The target is a flavin reductase like domain-containing protein from a Phycisphaerae bacterium.

Target sequence: MDRAQRNLDVNASNDSQIDEAISMQLPQGLFLMTAAEGDVRCGFITQWVQQCSRVPFQVSVAIPRGTAIEPVLRDSRSFALCALHADDRVIQRRFKEPLDQQEDPYVGLQCFTDTSGSPILRRGRFYLDCELVGQLAMESDCRIYIGQVLSARILEPVESMNGATVSRNGHSNGHVNGNGHVNGNGHLNAS

Starting minibinder: MTISKRIAKRMARDLAREAREIAESPDASEREKEWIDEDIETFKEYVRENYSGEDAEEIIALL

Here is the predicted structure of the unmutated complex.
Amino acid sequence: MDRAQRNLDVNASNDSQIDEAISMQLPQGLFLMTAAEGDVRCGFITQWVQQCSRVPFQVSVAIPRGTAIEPVLRDSRSFALCALHADDRVIQRRFKEPLDQQEDPYVGLQCFTDTSGSPILRRGRFYLDCELVGQLAMESDCRIYIGQVLSARILEPVESMNGATVSRNGHSNGHVNGNGHVNGNGHLNAS
Amino acid sequence: MTISKRIAKRMARDLAREAREIAESPDASEREKEWIDEDIETFKEYVRENYSGEDAEEIIALL
């Protein structure tokens, strides 16, 4: 390859570096997108969630084409979005790897359902439980799915689960572990 | 449908590895330490509910 062609390749690389630098400046979230159908439960970590309607409350989610969650959410016509704590590296690692056979990634996680049947993590910042109401298949590496929010809640901090169970008036939607134990400090521990 | 014993054993080994990595990490937050403990206990509960006593003991021993 002659010198002129080599120089063109370098210039194309600079354009790609600029695009990536700009992309990092766009606001990005950290969400677990969840879906369930029959005995199958899936999750996919995504950063590209955006409100796209105020009335009704709707969000868009960009998902790489061919992602295993796609057929599940299309069959169920629903999905949930769980806003993750940035330091929850265990959740992020669990959903980063592909499922193996009949693996259920929610085994060992405290989760519940609200309206749609999609799994919702008990520990997170908030969730959006959605009905699938549209999708866009454009010429790109992603598809966009539109969810109408059926229910949403800011999640309360969960106190330490190191064998201590905080006695609450039975408000929990999940199971309550073990012995009731109250911290005598009078502080509410935020997560 | 209950996950297979093979998959449950892999998940146990993964949880044990995660717990060690968090315990050894200078960057691990107190919340991460609490979360991995919660995950392990929730996993043990699932295993005890879904496997025979012998199989459950074998899986839990990997934690």

Every structure and outcome here is a computed prediction, and none comes from a binding measurement.

## Variant 1: Arg10Lys

Problem: Arg10, in the binder's first helix, forms salt bridges with the target's Asp100 and Glu103. Is any binding benefit predicted from Arg10Lys?

Solution: No benefit, no harm. Lysine loses the bridges and only grazes Glu103, so they seem to contribute little. The starting sequence remains the working design.

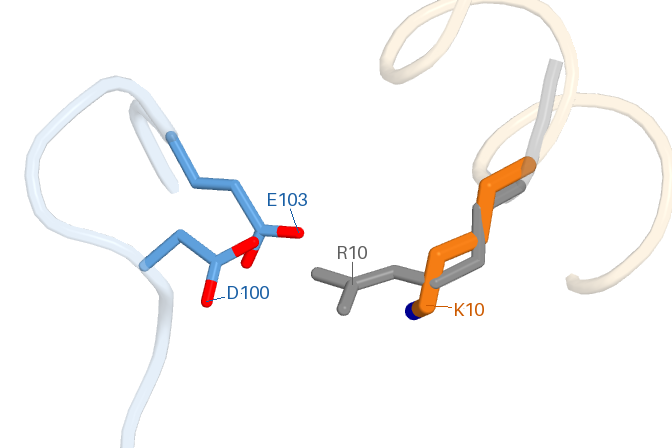
Arg10Lys beside Asp100 and Glu103, with the old side chain gray, the new one orange and target residues blue. In every panel, a dashed line is a polar contact in that particular model; the text counts only contacts that most of the models share.

## Variant 2: Ile3Arg

Problem: Ile3, in the binder's opening loop, rests against the target's Glu103 and Val107. Is predicted binding up, down or flat after Ile3Arg?

Solution: Down. Arginine finds no lasting partner, even with acidic residues nearby, which suggests this spot prefers nonpolar contact. Ile3 stays.

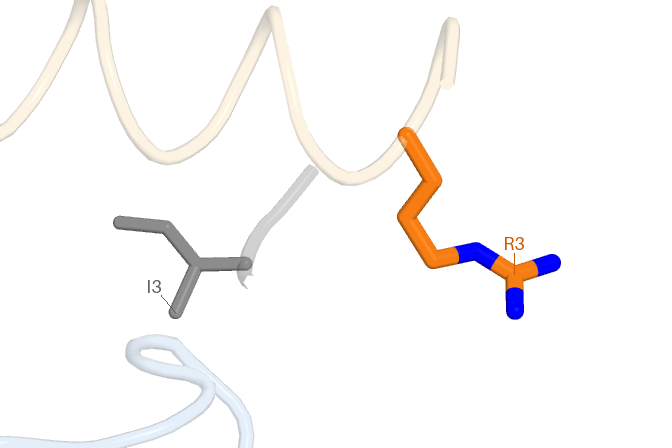
Ile3Arg, with the old binder laid onto the new pose and no target residue close enough to draw.

## Variant 3: Met11Phe

Problem: Met11, in the first helix, touches the target's Val107. Should we expect Met11Phe to leave binding intact, or change it?

Solution: Change it, for the better, in the prediction. The binder shifts, and the ring lies against the target's Arg94 and Leu99. Binder Ser4 gains hydrogen bonds to Glu103 and Asp14 meets Arg93, while Arg10 loses its bridges. A broad ring probably suits the surface formed by leucine and arginine's hydrocarbon stem. This becomes the working design.

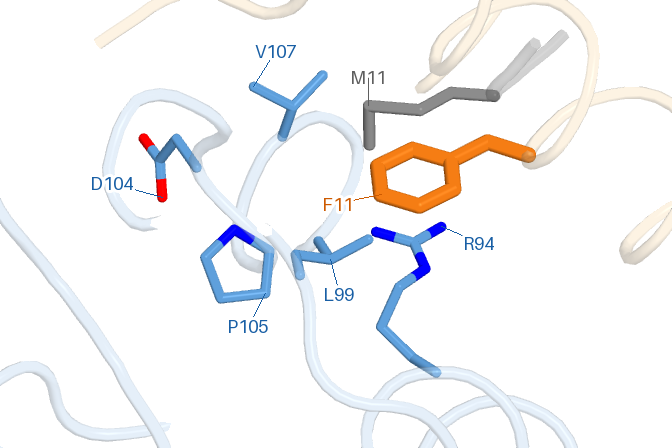
Met11Phe among Arg94, Leu99 and Val107.

## Variant 4: Ile3Val + Phe43Leu

Problem: Ile3 now contacts the target's Glu103, Asp104 and Val107, while Phe43, in the second helix, skims Val107 and Gly108. Does Ile3Val + Phe43Leu strengthen or weaken the modelled complex?

Solution: Strengthens it greatly. Val3 keeps Asp104 and Val107, Leu43 settles against Gly108, and binder Glu18 gains a salt bridge to Arg89. Smaller nonpolar groups may fit this target loop more closely, though neither mutation can be credited alone. Both carry forward.

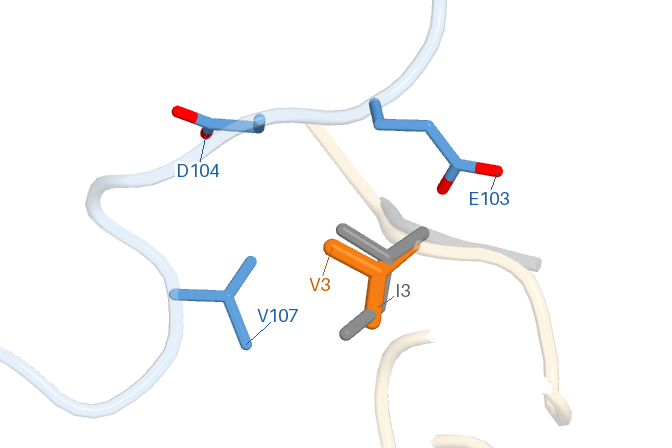
Ile3Val beside Glu103, Asp104 and Val107.

## Variant 5: Phe11Ile

Problem: Phe11 lies against the target's Arg94 and Leu99. Any predicted benefit from Phe11Ile?

Solution: None. It is a serious liability. Isoleucine touches Val107 instead, the binder shifts, and its Thr2 and Ser4 lose hydrogen bonds to Asp104 and Glu103. A short, branched side chain apparently cannot cover the ring's surface. Phe11 stays.

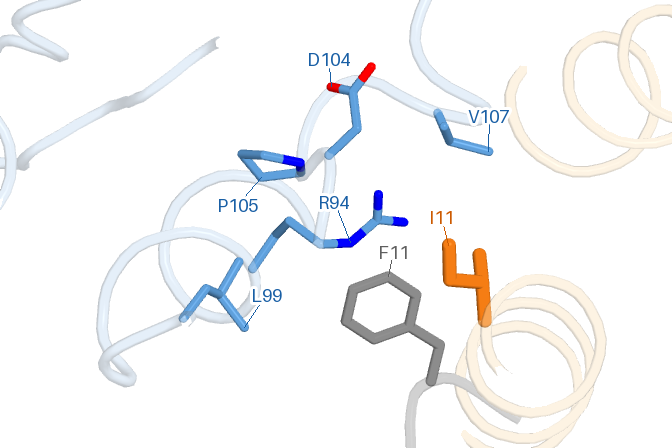
Phe11Ile among Arg94, Leu99 and Val107.

## Variant 6: Trp35Asn

Problem: Trp35, in the second helix, spreads over the target's His85, Asp87, Asp88 and Arg123. Up, down or flat: modelled binding after Trp35Asn?

Solution: Up. Asparagine touches only Arg123, so added contact cannot explain the gain. Perhaps a small polar group suits this charged patch better than a bulky ring. Asn35 joins the working design.

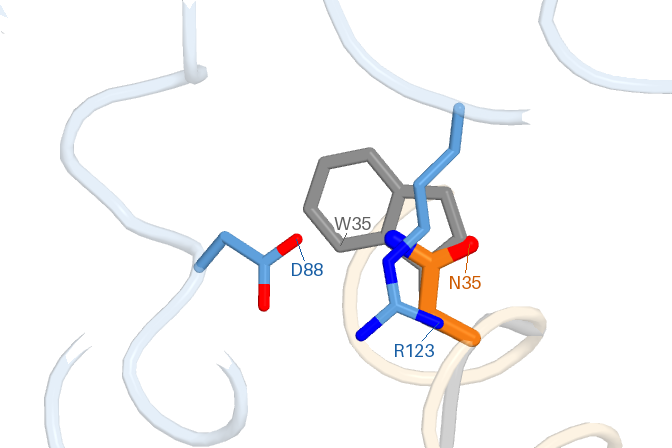
Trp35Asn near Asp88 and Arg123, with the old binder laid onto the new pose.

## Variant 7: Val3Glu + Ser4Asp

Problem: In the opening loop, Val3 contacts the target's Asp104 and Val107, and Ser4 hydrogen-bonds to Glu103. Should we expect Val3Glu + Ser4Asp to leave binding intact?

Solution: No, the predicted change is much for the worse. Neither new residue holds a contact, Thr2 loses its backbone bond to Asp104, and Ile7 and Phe11 leave the target's Leu99. The acidic target loop probably repels the added negative charge. Both mutations are dropped.

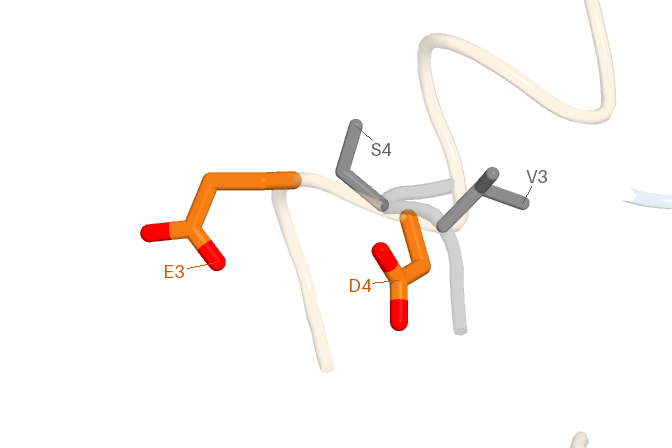
Val3Glu + Ser4Asp, with the old binder laid onto the new pose and no target residue close enough to draw.

## Variant 8: Val3Ile + Arg31Tyr

Problem: Val3 meets the target's Asp104 and Val107. Arg31, in the second helix, touches His85 and forms a salt bridge with Asp87. Does Val3Ile + Arg31Tyr strengthen or weaken the predicted complex?

Solution: Weakens it. Ile3 adds contact with Glu103, but Thr2's backbone bond disappears. Tyr31 touches His85 and Glu159 but cannot supply the salt bridge. Either loss could be responsible, and neither mutation is kept.

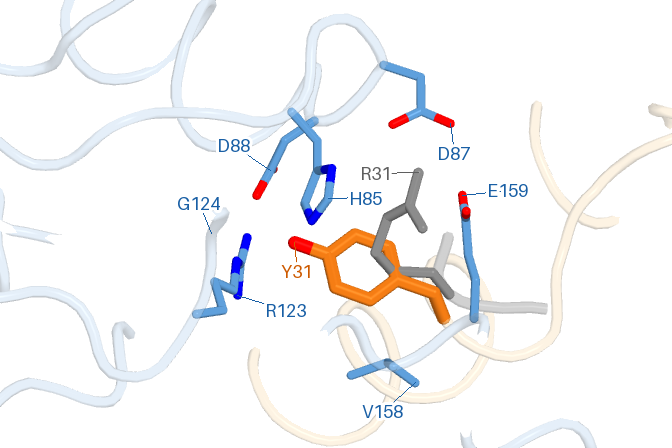
Arg31Tyr near His85, Asp87 and Glu159.

## Variant 9: Ser4Pro + Glu38Asn

Problem: Ser4 hydrogen-bonds to the target's Glu103, and Glu38, in the second helix, leans on Gln110. Does Ser4Pro + Glu38Asn bring any computed benefit?

Solution: None. The pair is a liability. Pro4 touches Glu103 without hydrogen bonding, and Asn38 hardly reaches Gln110. Binder Arg6 gains a bridge to Glu103, but Thr2's bond and the Leu99 contacts go. Proline's lack of a hydroxyl or backbone NH may matter, though Asn38 could share the blame. The working design stands.

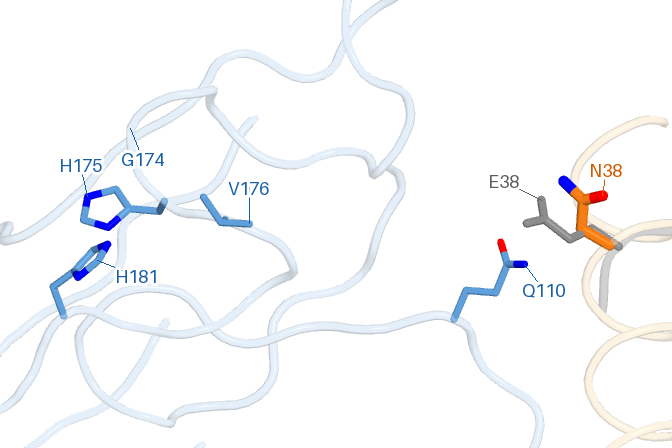
Glu38Asn near Gln110, His175 and Val176.

## Variant 10: Glu34Gln + Tyr46Phe

Problem: In the second helix, Glu34 has no regular target partner and Tyr46 rests on the target's Val107. Is predicted binding up, down or flat after Glu34Gln + Tyr46Phe?

Solution: Flat. Gln34 brushes Glu159 and Phe46 keeps Val107, while binder Glu38 leaves Gln110. The tyrosine hydroxyl appears dispensable. Neither mutation is adopted.

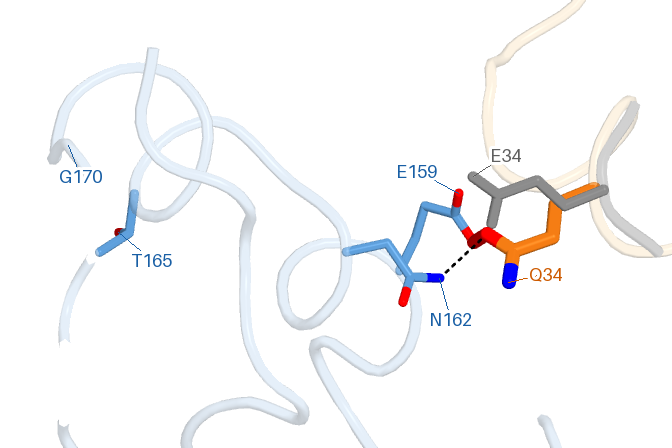
Glu34Gln near Glu159 and Asn162.

## Variant 11: Val3Leu + Arg10Lys

Problem: Val3 contacts the target's Asp104 and Val107, while Arg10 now only grazes Arg94 and Leu99. Should we expect Val3Leu + Arg10Lys to preserve binding or change it?

Solution: Change it, for the worse, as modelled. Leu3 keeps only Val107, Lys10 holds no contact, and binder Glu21 loses its bridge to Arg93. Arg10Lys was neutral earlier, so leucine's shape is the likelier cause, although the background has changed. Both are discarded.

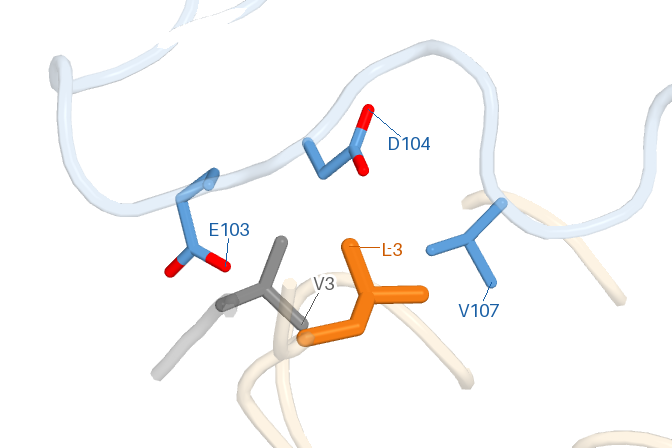
Val3Leu beside Glu103, Asp104 and Val107.

## Variant 12: Leu15Pro

Problem: Leu15, midway along the first helix, sits against the target's Val90. Does Leu15Pro strengthen or weaken the computed complex?

Solution: Weakens it severely. Proline just brushes Arg94, and the binder shifts. Its Ile22 meets Arg89, Val90 and Arg93, while Thr2 and Val3 lose their hold. Proline probably distorts the helix as well as removing a nonpolar contact. Leu15 stays.

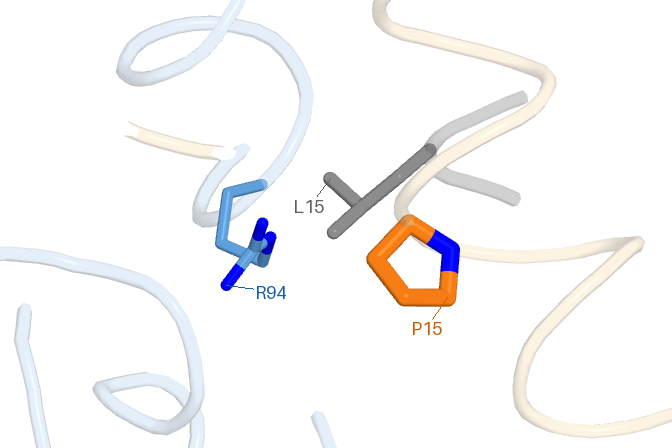
Leu15Pro near Arg94, with the old binder laid onto the new pose.

## Variant 13: Ile7Arg + Asn35Gln

Problem: Ile7, in the first helix, contacts the target's Leu99 and Glu103, and Asn35 touches Arg123. Any predicted benefit from Ile7Arg + Asn35Gln?

Solution: None. This is a major liability. Gln35 keeps Arg123, but Arg7 leaves Leu99 and scarcely meets Glu103. Phe11 also leaves Leu99, and the backbone bonds at Thr2 and Ser4 go. The losses cluster around position 7, suggesting, without proving, that a charge fits poorly there. Neither mutation carries forward.

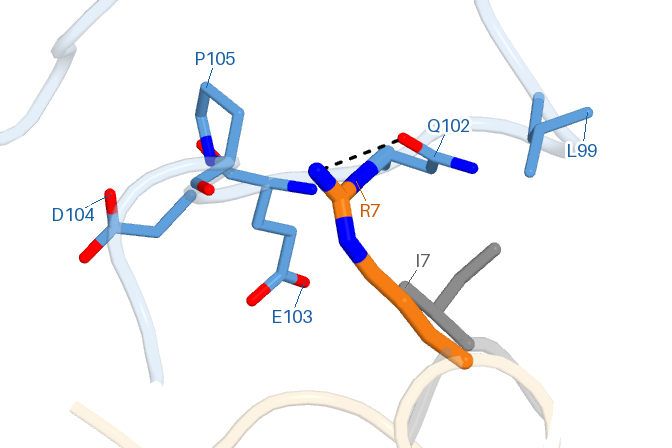
Ile7Arg near Leu99, Glu103 and Asp104.

## Variant 14: Arg17Met

Problem: Arg17, in the first helix, touches the target's Arg93, putting like charges together. Up, down or flat: predicted binding after Arg17Met?

Solution: Flat. Methionine makes no lasting contact, and binder Glu21 loses its bridge to Arg93. Relief from repulsion may offset those losses. Arg17 remains.

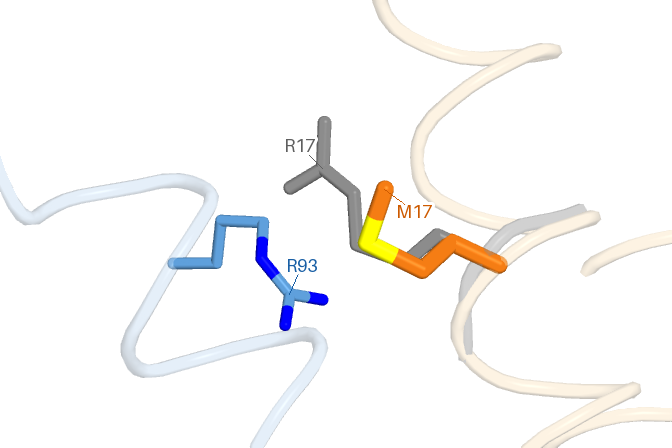
Arg17Met beside Arg93.

## Variant 15: Tyr46Ile

Problem: Tyr46 rests on the target's Val107. Should we expect Tyr46Ile to leave binding intact, or change it?

Solution: Change it, for the worse, by prediction. Isoleucine still touches Val107, but binder Leu43 loses Gly108. Since phenylalanine was tolerated in variant 10, an aromatic ring may best support this corner. Tyr46 stays.

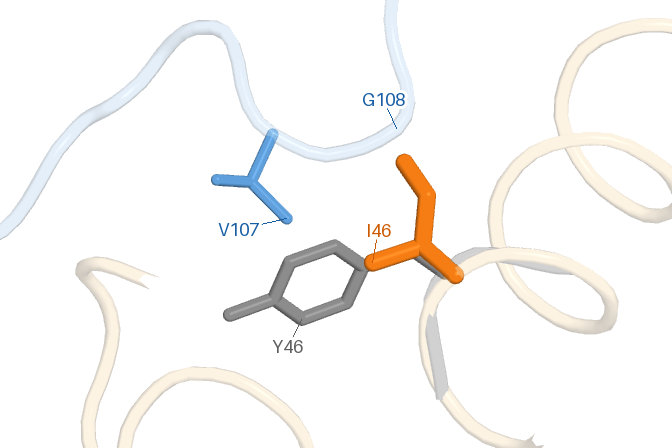
Tyr46Ile beside Val107 and Gly108.

## Variant 16: Ser4Trp

Problem: Ser4 hydrogen-bonds to the target's Glu103 through both backbone and side chain. Does Ser4Trp strengthen or weaken the modelled complex?

Solution: Weakens it sharply. Tryptophan finds no stable contact, and neighbouring Thr2 and Val3 let go too. As with aspartate and proline, losing serine's small hydrogen-bonding side chain seems to loosen the opening loop. Ser4 stays.

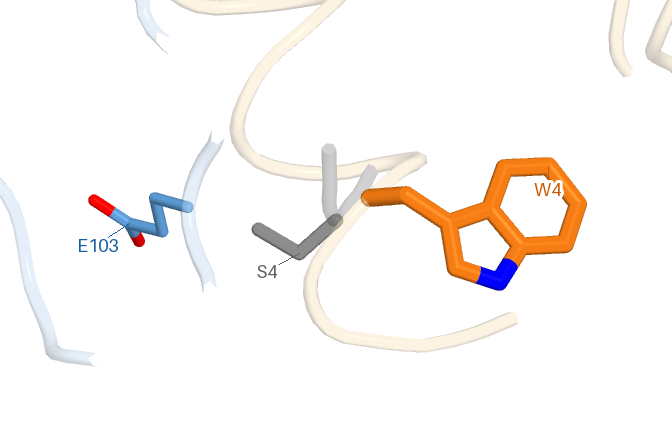
Ser4Trp near Glu103.

## Variant 17: Phe11Met

Problem: Phe11 contacts the target's Arg94 and Leu99. Is any benefit predicted from Phe11Met, which restores the starting residue?

Solution: None. It is a large liability. Methionine touches Arg94 and Val107 but misses Leu99, and the binder loses the Thr2 backbone bond and Asp14's contact with Arg93. Like isoleucine, it seems unable to replace the flat ring. Phe11 is retained.

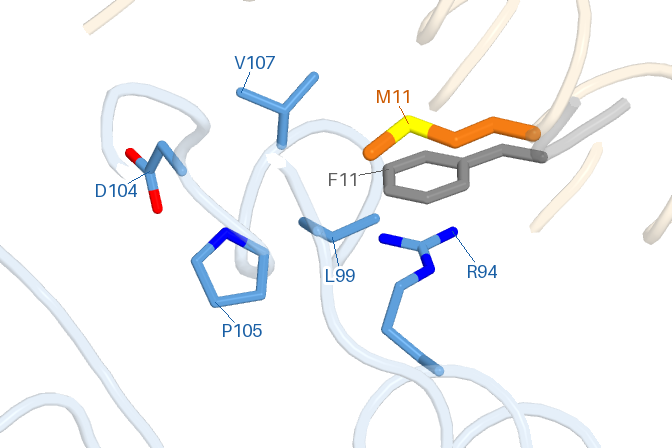
Phe11Met among Arg94, Leu99 and Val107.

## Variant 18: Glu18Asp + Glu21Tyr

Problem: In the first helix, Glu18 touches the target's Val90 and forms salt bridges with Arg89 and Arg93, while Glu21 also pairs with Arg93. Is computed binding up, down or flat after Glu18Asp + Glu21Tyr?

Solution: Flat. Asp18 keeps Val90 and the Arg93 bridge, and Tyr21 lies against Arg89, perhaps compensating for the lost bridges. The working design is unchanged.

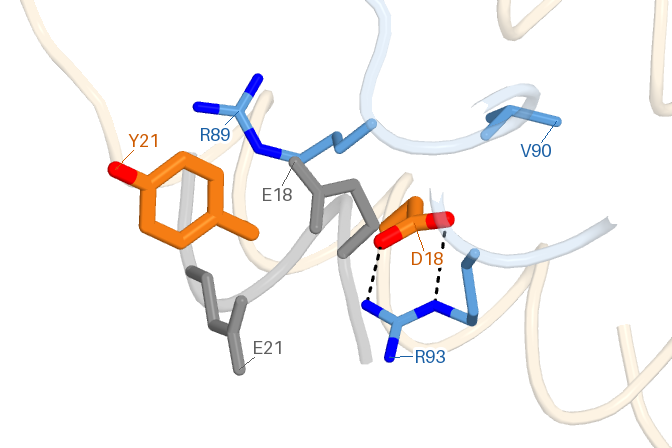
Glu18Asp + Glu21Tyr beside Arg89, Val90 and Arg93.

## What the target wants

The best design carries Ile3Val + Met11Phe + Trp35Asn + Phe43Leu and is predicted to bind far better than the start, with a confidently modelled interface.

Final sequence: MTVSKRIAKRFARDLAREAREIAESPDASEREKENIDEDIETLKEYVRENYSGEDAEEIIALL

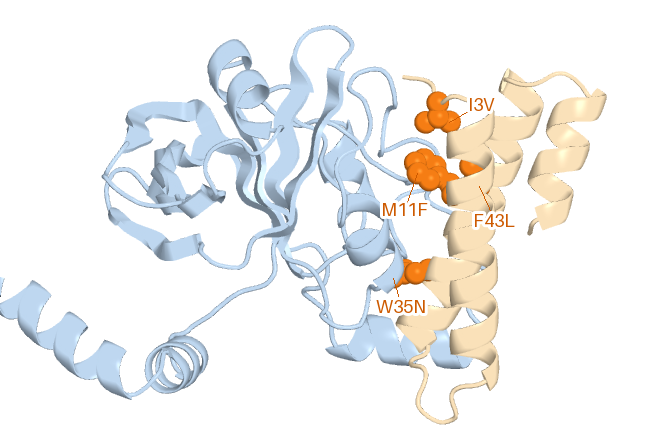
The final complex, with the target pale blue, the binder pale orange and side chains that differ from the start as orange spheres.

The predictions favor a close fit along the target's stretch from Leu99 to Gly108. Phenylalanine at binder position 11, against Arg94 and Leu99, has the clearest support, with nonpolar Ile7 beside it. In the opening loop, they favor compact Val3 and hydrogen-bonding Ser4, along with Thr2's backbone bond to the target's Asp104. Leu43 and an aromatic residue at position 46 cover the target's Gly108 and Val107, while Leu15 covers Val90.

On the target's charged patch, the predictions favor small, polar Asn35 over tryptophan. The model also pairs binder Arg31 with Asp87, Asp39 with Arg123, and Glu18 with Arg89 and Arg93, though these pairings were not tested singly. Binder positions 10, 17, 21 and 34 appear more tolerant.

The predictions argue against charge at binder position 3, bulk at position 4, proline at position 15, and aliphatic replacements for the rings at 11 and 46. On the evidence of paired mutations, acid or proline at 4 and arginine at 7 also look unfavorable.